Changing a nanobody against hyaluronan and proteoglycan link protein 3-like

The target is hyaluronan and proteoglycan link protein 3-like, from Euteleosteomorpha.

Target sequence: MDLAPGLRSYGQRLRLFHSYDAFCFSASVKGGVYFLKHLTKLNFTEAVQACAIDGSQIAKVGQLYAAWRMMGFDRCDAGWLADGSVRYPITKPRANCGPPEPGVRSFGFPPLYLKFGVYCYR

Starting nanobody, numbered sequentially along its chain: EVQLLESGGGLVQAGDSLRLSCAASGRTFSKFSMGWFRQAPGKEREFVAAINWSDGSTYYADSVKGRFTISRDNAKNTVYLQMNSLKPEDTAIYYCAALPPPPHFFGRTTSLVQYWGQGTQVTVSS

Here is the predicted structure of the unmutated complex.
Amino acid sequence: MDLAPGLRSYGQRLRLFHSYDAFCFSASVKGGVYFLKHLTKLNFTEAVQACAIDGSQIAKVGQLYAAWRMMGFDRCDAGWLADGSVRYPITKPRANCGPPEPGVRSFGFPPLYLKFGVYCYR
Amino acid sequence: EVQLLESGGGLVQAGDSLRLSCAASGRTFSKFSMGWFRQAPGKEREFVAAINWSDGSTYYADSVKGRFTISRDNAKNTVYLQMNSLKPEDTAIYYCAALPPPPHFFGRTTSLVQYWGQGTQVTVSS
Repeated sequence: MDLAPGLRSYGQRLRLFHSYDAFCFSASVKGGVYFLKHLTKLNFTEAVQACAIDGSQIAKVGQLYAAWRMMGFDRCDAGWLADGSVRYPITKPRANCGPPEPGVRSFGFPPLYLKFGVYCYR
Repeated sequence: EVQLLESGGGLVQAGDSLRLSCAASGRTFSKFSMGWFRQAPGKEREFVAAINWSDGSTYYADSVKGRFTISRDNAKNTVYLQMNSLKPEDTAIYYCAALPPPPHFFGRTTSLVQYWGQGTQVTVSS
């Protein structure tokens, strides 16, 4: 909460989104996908938990593609997604970030004990 | 956990050769692809070379192709970077890196690195 902000109030969830002149609404929070700031790289189980601790869920592949295509989301950082794949989205191609065309790069489905970042969705 | 220790750095003159070594301990060396990255002062850490665990395929940054050779000795859990025809532009801290198997060379980003070594300084004077 929040009196912050969000709550607040006061419950919900989750929601909290708790505050008056303009309640922040959760539903399509507009956020969508983000790359979680974390001190260390994470195995898959840790990645799922880290998104949850940050108040979100590990992002699905379709959510990442939508963020890349619709919102111009660009990160040259490999991150776990909900299906166990590891990917990163590029709208501005550059050295060491894959081919010279825009795209969502994929490293397939690496063993789950390997450590990467994570994309979360809220 | 894997620990990586680089050695072989030093001060050399342009045109000289130098061989870096990276000894791995902890988990078996054979479960990771291995690579080298470097960081010059004021610059981001950049990919130099990698060797794929499964088939021994090697990969190089364009700036070092033809001059550097990566190799491995599985019995010693060690990877080597032979650096020939060194240039002042090669001056950097060189870091050994453990990479996922198999490595993906789209996006040779540091975000794929599982473990880093401490680095060894290579200085090439003109």

All structures and binding effects here are computed estimates that only experiments could confirm.

The first variant makes two changes in the binder's CDR3 loop, F106L and T109W, and is predicted to lose much of its affinity. In the starting design, Phe106 grazes target Gly98 and Phe107, while Thr109 rests against target Cys76. The variant cannot be placed reliably on the target. Tryptophan may be too bulky here, but the two changes cannot be judged separately. The parent, meaning the best design so far, remains the starting nanobody.

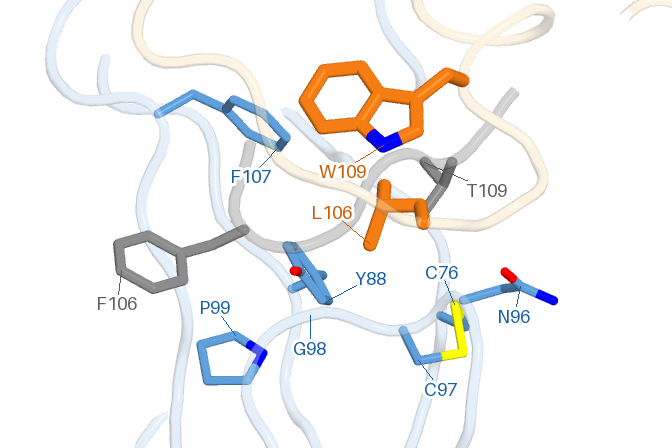
Binder changes T109W and F106L are shown with old side chains in gray, new ones in orange, and target residues, including Cys76, Gly98 and Phe107, in blue. Here and below, any dashes link polar atoms that lie close in one sampled model; the text goes by what most predictions agree on, which may be fewer bonds.

When T109N alone is introduced into the parent, predicted binding improves. Where threonine only leans on target Cys76, asparagine forms a hydrogen bond to its backbone. The amide reaches farther than threonine's hydroxyl, which probably helps it find a polar partner. T109N is carried forward.

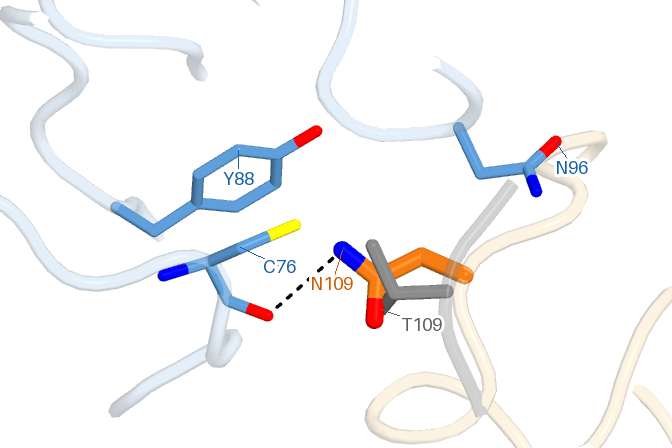
Binder change T109N is shown with target Cys76, Tyr88 and Asn96.

Compared with this parent, the binder carrying L112F and V113A in CDR3 shows a large loss of computed affinity. Leu112 normally sits against target Phe107 and Phe116, and the backbone of Val113 hydrogen-bonds to target Lys41. No dependable complex emerges for the variant, which is dropped. Alanine could still make a backbone bond, so suspicion leans toward the larger ring at 112, without proof.

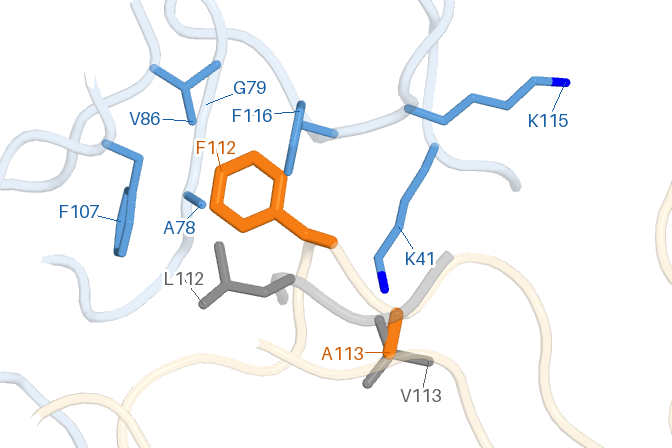
Binder changes L112F and V113A are laid onto the earlier design's pose, with target Lys41, Phe107 and Phe116.

For the variant with F32K in CDR1 and N109I, the computed verdict is strongly detrimental. The parent's Phe32 makes a hydrophobic contact with target Leu114, for which charged lysine is a poor substitute, and isoleucine's side chain cannot reproduce Asn109's bond to target Cys76. Either could explain why no convincing binding arrangement is found. The parent stays.

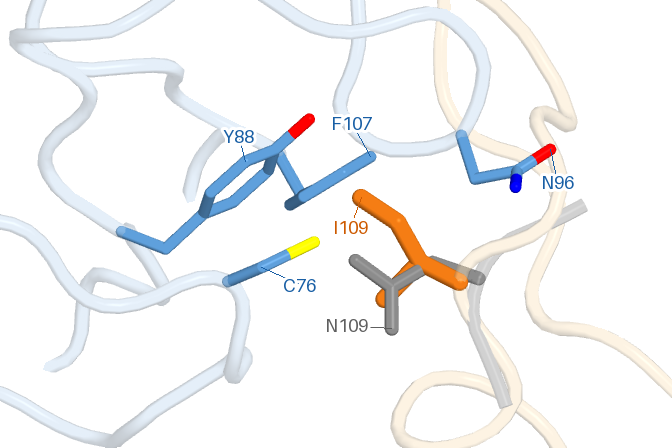
Binder change N109I is shown with target Cys76, Tyr88, Asn96 and Phe107.

Calculations indicate that F32Y with L112F strongly disfavors complex formation. One change adds a hydroxyl to the ring that meets target Leu114, and the other enlarges the side chain that meets target Phe107 and Phe116. Both look conservative, yet the binder's placement becomes too uncertain to read new contacts. L112F is again a suspect, and neither change is kept.

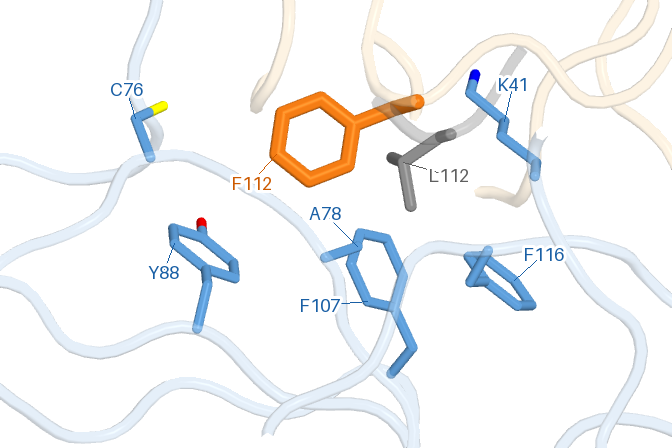
Binder change L112F is shown with target Ala78, Phe107 and Phe116.

Modelling suggests that K31E in CDR1, together with N109S, hinders recognition of the target. Glu31 gains a hydrogen bond to target Tyr113, which lysine only brushes. Ser109, however, loses the bond to target Cys76 and merely skims that residue and target Asn96. Serine may be too short, with the gain at 31 failing to compensate. The parent is retained.

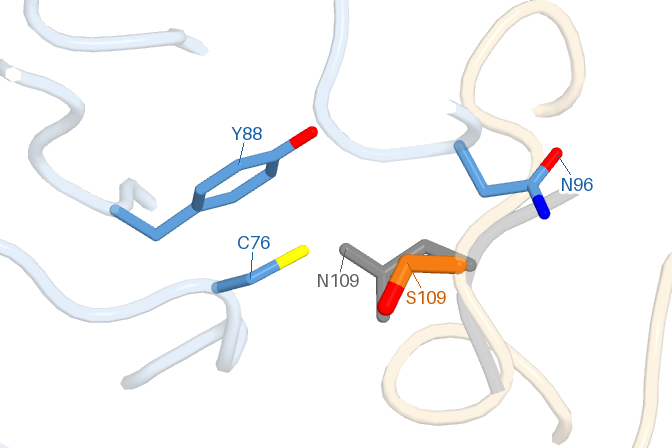
Binder change N109S is shown with target Cys76, Tyr88 and Asn96.

The variant with F105Y and L112Q, both in CDR3, is predicted to lose affinity sharply. In the parent, Phe105 lies against target Phe107 and Pro110, and Leu112 shares that Phe107 contact. Both changes add polarity against a hydrophobic surface, a plausible reason that no trustworthy complex results. Both are discarded.

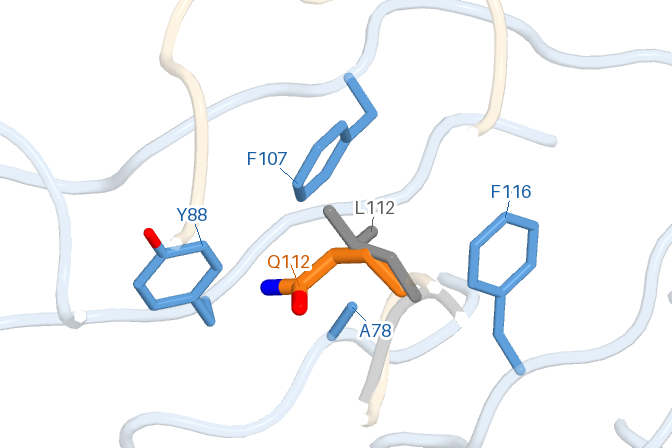
Binder change L112Q is shown with target Ala78, Tyr88, Phe107 and Phe116.

When N109S and L112R are introduced together, modelled binding declines steeply. Serine removes the amide that bonds to target Cys76, while arginine brings a long, charged side chain to target Phe107 and Phe116. Burying that charge would probably be costly, but there is no reliable structure to confirm it. The parent is unchanged.

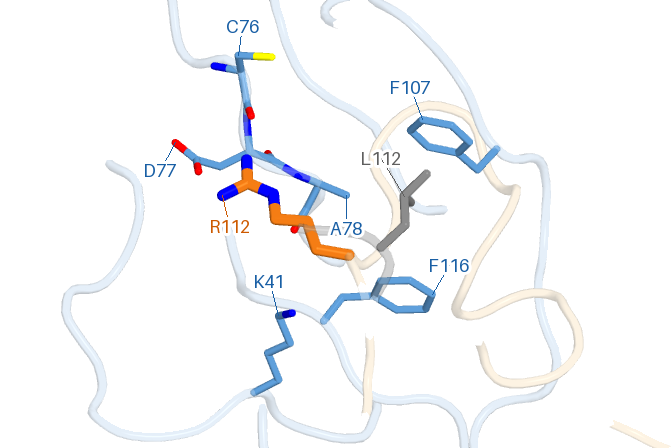
Binder change L112R is laid onto the earlier design's pose, with target Asp77, Phe107 and Phe116.

Relative to the parent, the binder carrying K31L and L112F shows a large drop in predicted affinity. Leu31, like lysine, makes only glancing contact near target Tyr113. Phe112 keeps target Phe107 but leaves Phe116 for Asp77 and Ala78, and the binder shifts. New contacts appear, including a hydrogen bond from binder His104 to target Tyr88, but binder Thr110 loses its backbone bond to target Lys41, and binder Arg108 and Ser111 lose packing. The ring seems to fit only by displacing the loop. Neither change is kept.

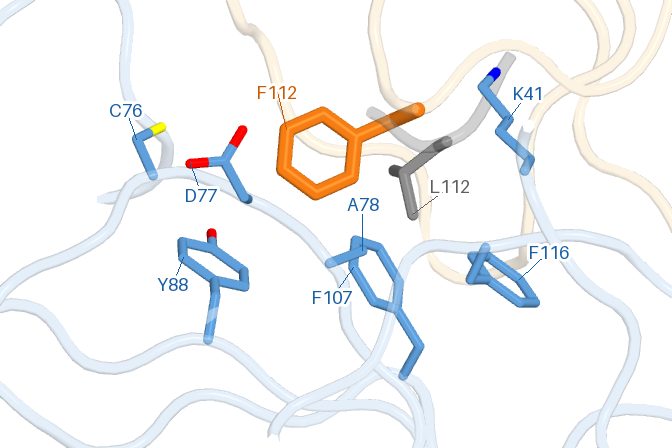
Binder change L112F is shown with target Lys41, Asp77, Ala78, Phe107 and Phe116.

For N109D, the computed verdict is roughly neutral. Aspartate gives up the bond to the backbone of target Cys76 and instead lies against target Tyr88, hydrogen-bonding to it. One polar interaction apparently pays for the other. The parent keeps Asn109.

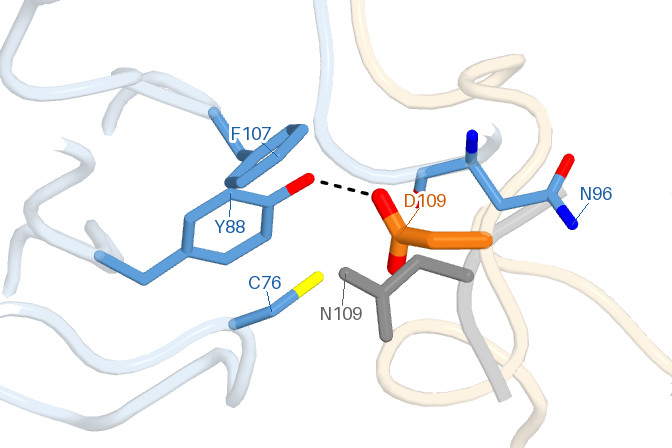
Binder change N109D is shown with target Cys76, Tyr88 and Asn96.

Calculations indicate that F106G with G107A, in CDR3, favors complex formation. Neither position holds a steady contact in the parent or the variant, so contacts do not explain the gain. Removing a ring and moving the flexible glycine along by one residue may let the loop take a more suitable shape. Both changes are carried forward.

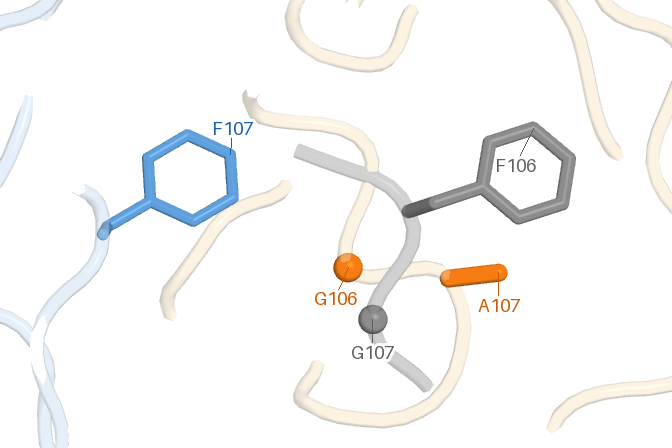
Binder changes G107A and F106G are shown with target Phe107.

Modelling suggests that H104D, also in CDR3, hinders recognition. Histidine lies against target Phe107, whereas aspartate only grazes target Ser106. A small, charged group probably cannot replace the contact between two rings. The parent keeps His104.

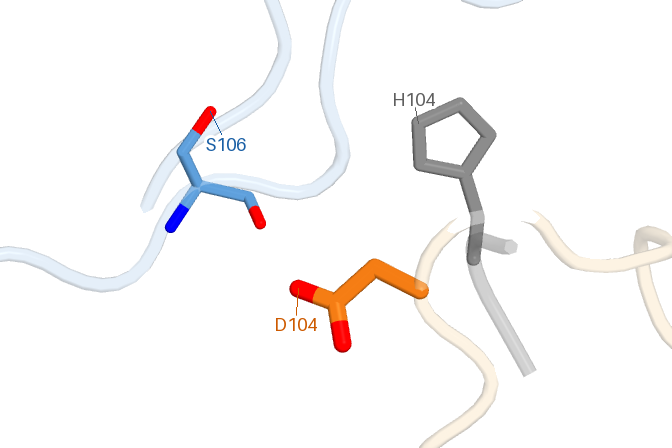
Binder change H104D is shown with target Ser106, with the old binder laid onto the new pose.

The variant combining H104D with R108Y in the same loop is predicted to gain affinity. Asp104 again touches the target only lightly, but position 108 moves from target Asn96, as arginine, to target Phe107, as tyrosine. The binder shifts: its Ala107 meets target Arg105 and makes a backbone hydrogen bond to target Tyr88, and its Asn109 bonds to the backbone of target Asn96. Binder Ser111 loses a backbone bond to target Lys41. Since H104D alone is unfavorable, the gain points to R108Y, at least alongside Asp104, perhaps because it restores a ring against target Phe107. Both changes enter the parent.

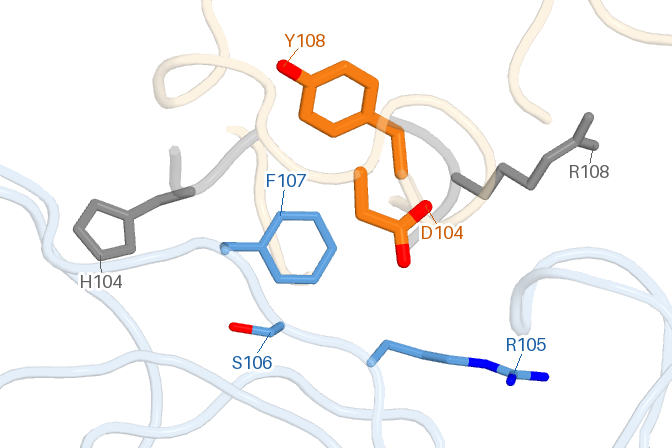
Binder changes H104D and R108Y are shown with target Arg105, Ser106 and Phe107, with the old binder laid onto the new pose.

When L112Q alone is introduced into this parent, predicted binding declines. Leucine touches target Ala78, Phe107 and Phe116, while glutamine retains only Phe107. Binder Ala107 also loses its bond to target Tyr88 and its packing, although binder Phe105 picks up contacts. This isolated change supports the inference that the site prefers a nonpolar side chain. Leu112 stays.

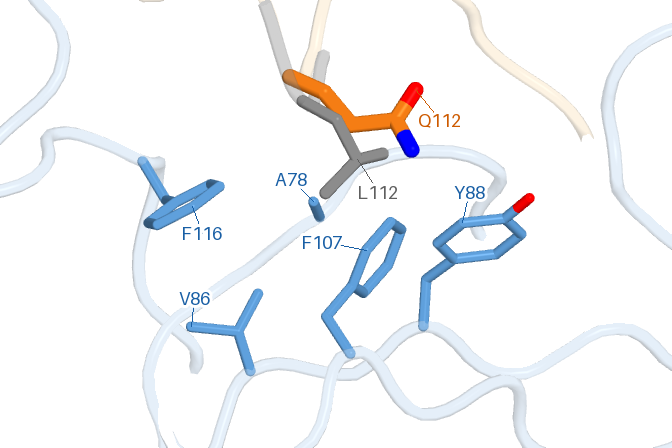
Binder change L112Q is shown with target Ala78, Val86, Phe107 and Phe116.

Compared with the parent, the binder carrying S33N in CDR1 and P102G in CDR3 shows a gain in computed affinity. Position 33 has no persistent contact before or after. Gly102, unlike proline, comes into light contact with target Ser106, Phe107 and Gly108. Such faint contacts explain little, though a freer backbone may help the loop settle. Both changes are kept, and neither can be credited alone.

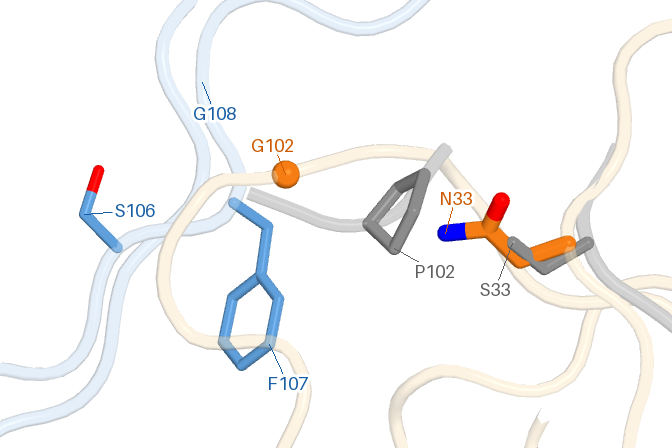
Binder changes P102G and S33N are shown with target Ser106, Phe107 and Gly108.

This last variant is the best overall. It carries S33N, P102G, H104D, F106G, G107A, R108Y and T109N, has a confidently modelled interface, and is predicted to bind far better than the starting nanobody.

Final sequence: EVQLLESGGGLVQAGDSLRLSCAASGRTFSKFNMGWFRQAPGKEREFVAAINWSDGSTYYADSVKGRFTISRDNAKNTVYLQMNSLKPEDTAIYYCAALPPGPDFGAYNTSLVQYWGQGTQVTVSS

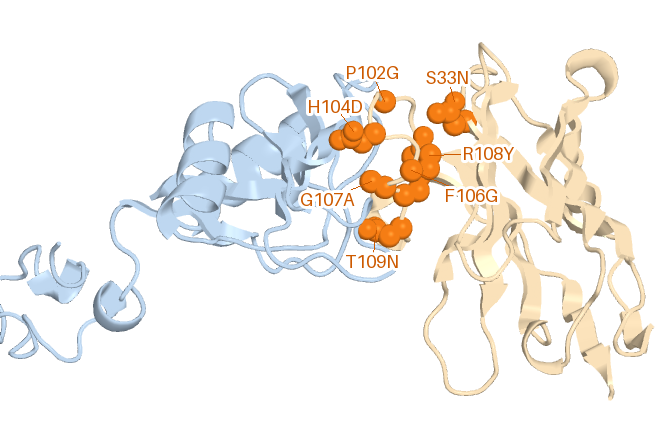
The whole final complex is shown with the target in pale blue, the binder in pale orange, and side chains that differ from the start as orange spheres.

Against this target, the predictions favor an interface carried by CDR3, with hydrophobic cover for target Phe107 and Phe116. Binder Leu112 reaches both, supported by aromatic Tyr108 and compact Pro103 and Ala107 on the former, and by Pro100 on the latter. From CDR1, Phe32 covers target Leu114.

They also favor hydrogen bonds around this patch, many involving backbone. Binder Asn109, Ser111 and Gln114 bond to the backbones of target Asn96, Ala78 and Lys115, respectively. The binder's own backbone reaches target Ser106 from Asp104, target Tyr88 from Ala107, and target Lys41 from Thr110 and Val113. Binder position 109 appears to suit a polar side chain the size of asparagine or aspartate, and glycines at 102 and 106 each belong to a favorable pair of changes.

The predictions argue against removing the binder's ring at 104 without supplying one at 108 and, less certainly, against bulky nonpolar residues at 109. Most consistently, they favor keeping Leu112: every variant with an aromatic, polar or charged replacement fares worse, although only glutamine is tested alone.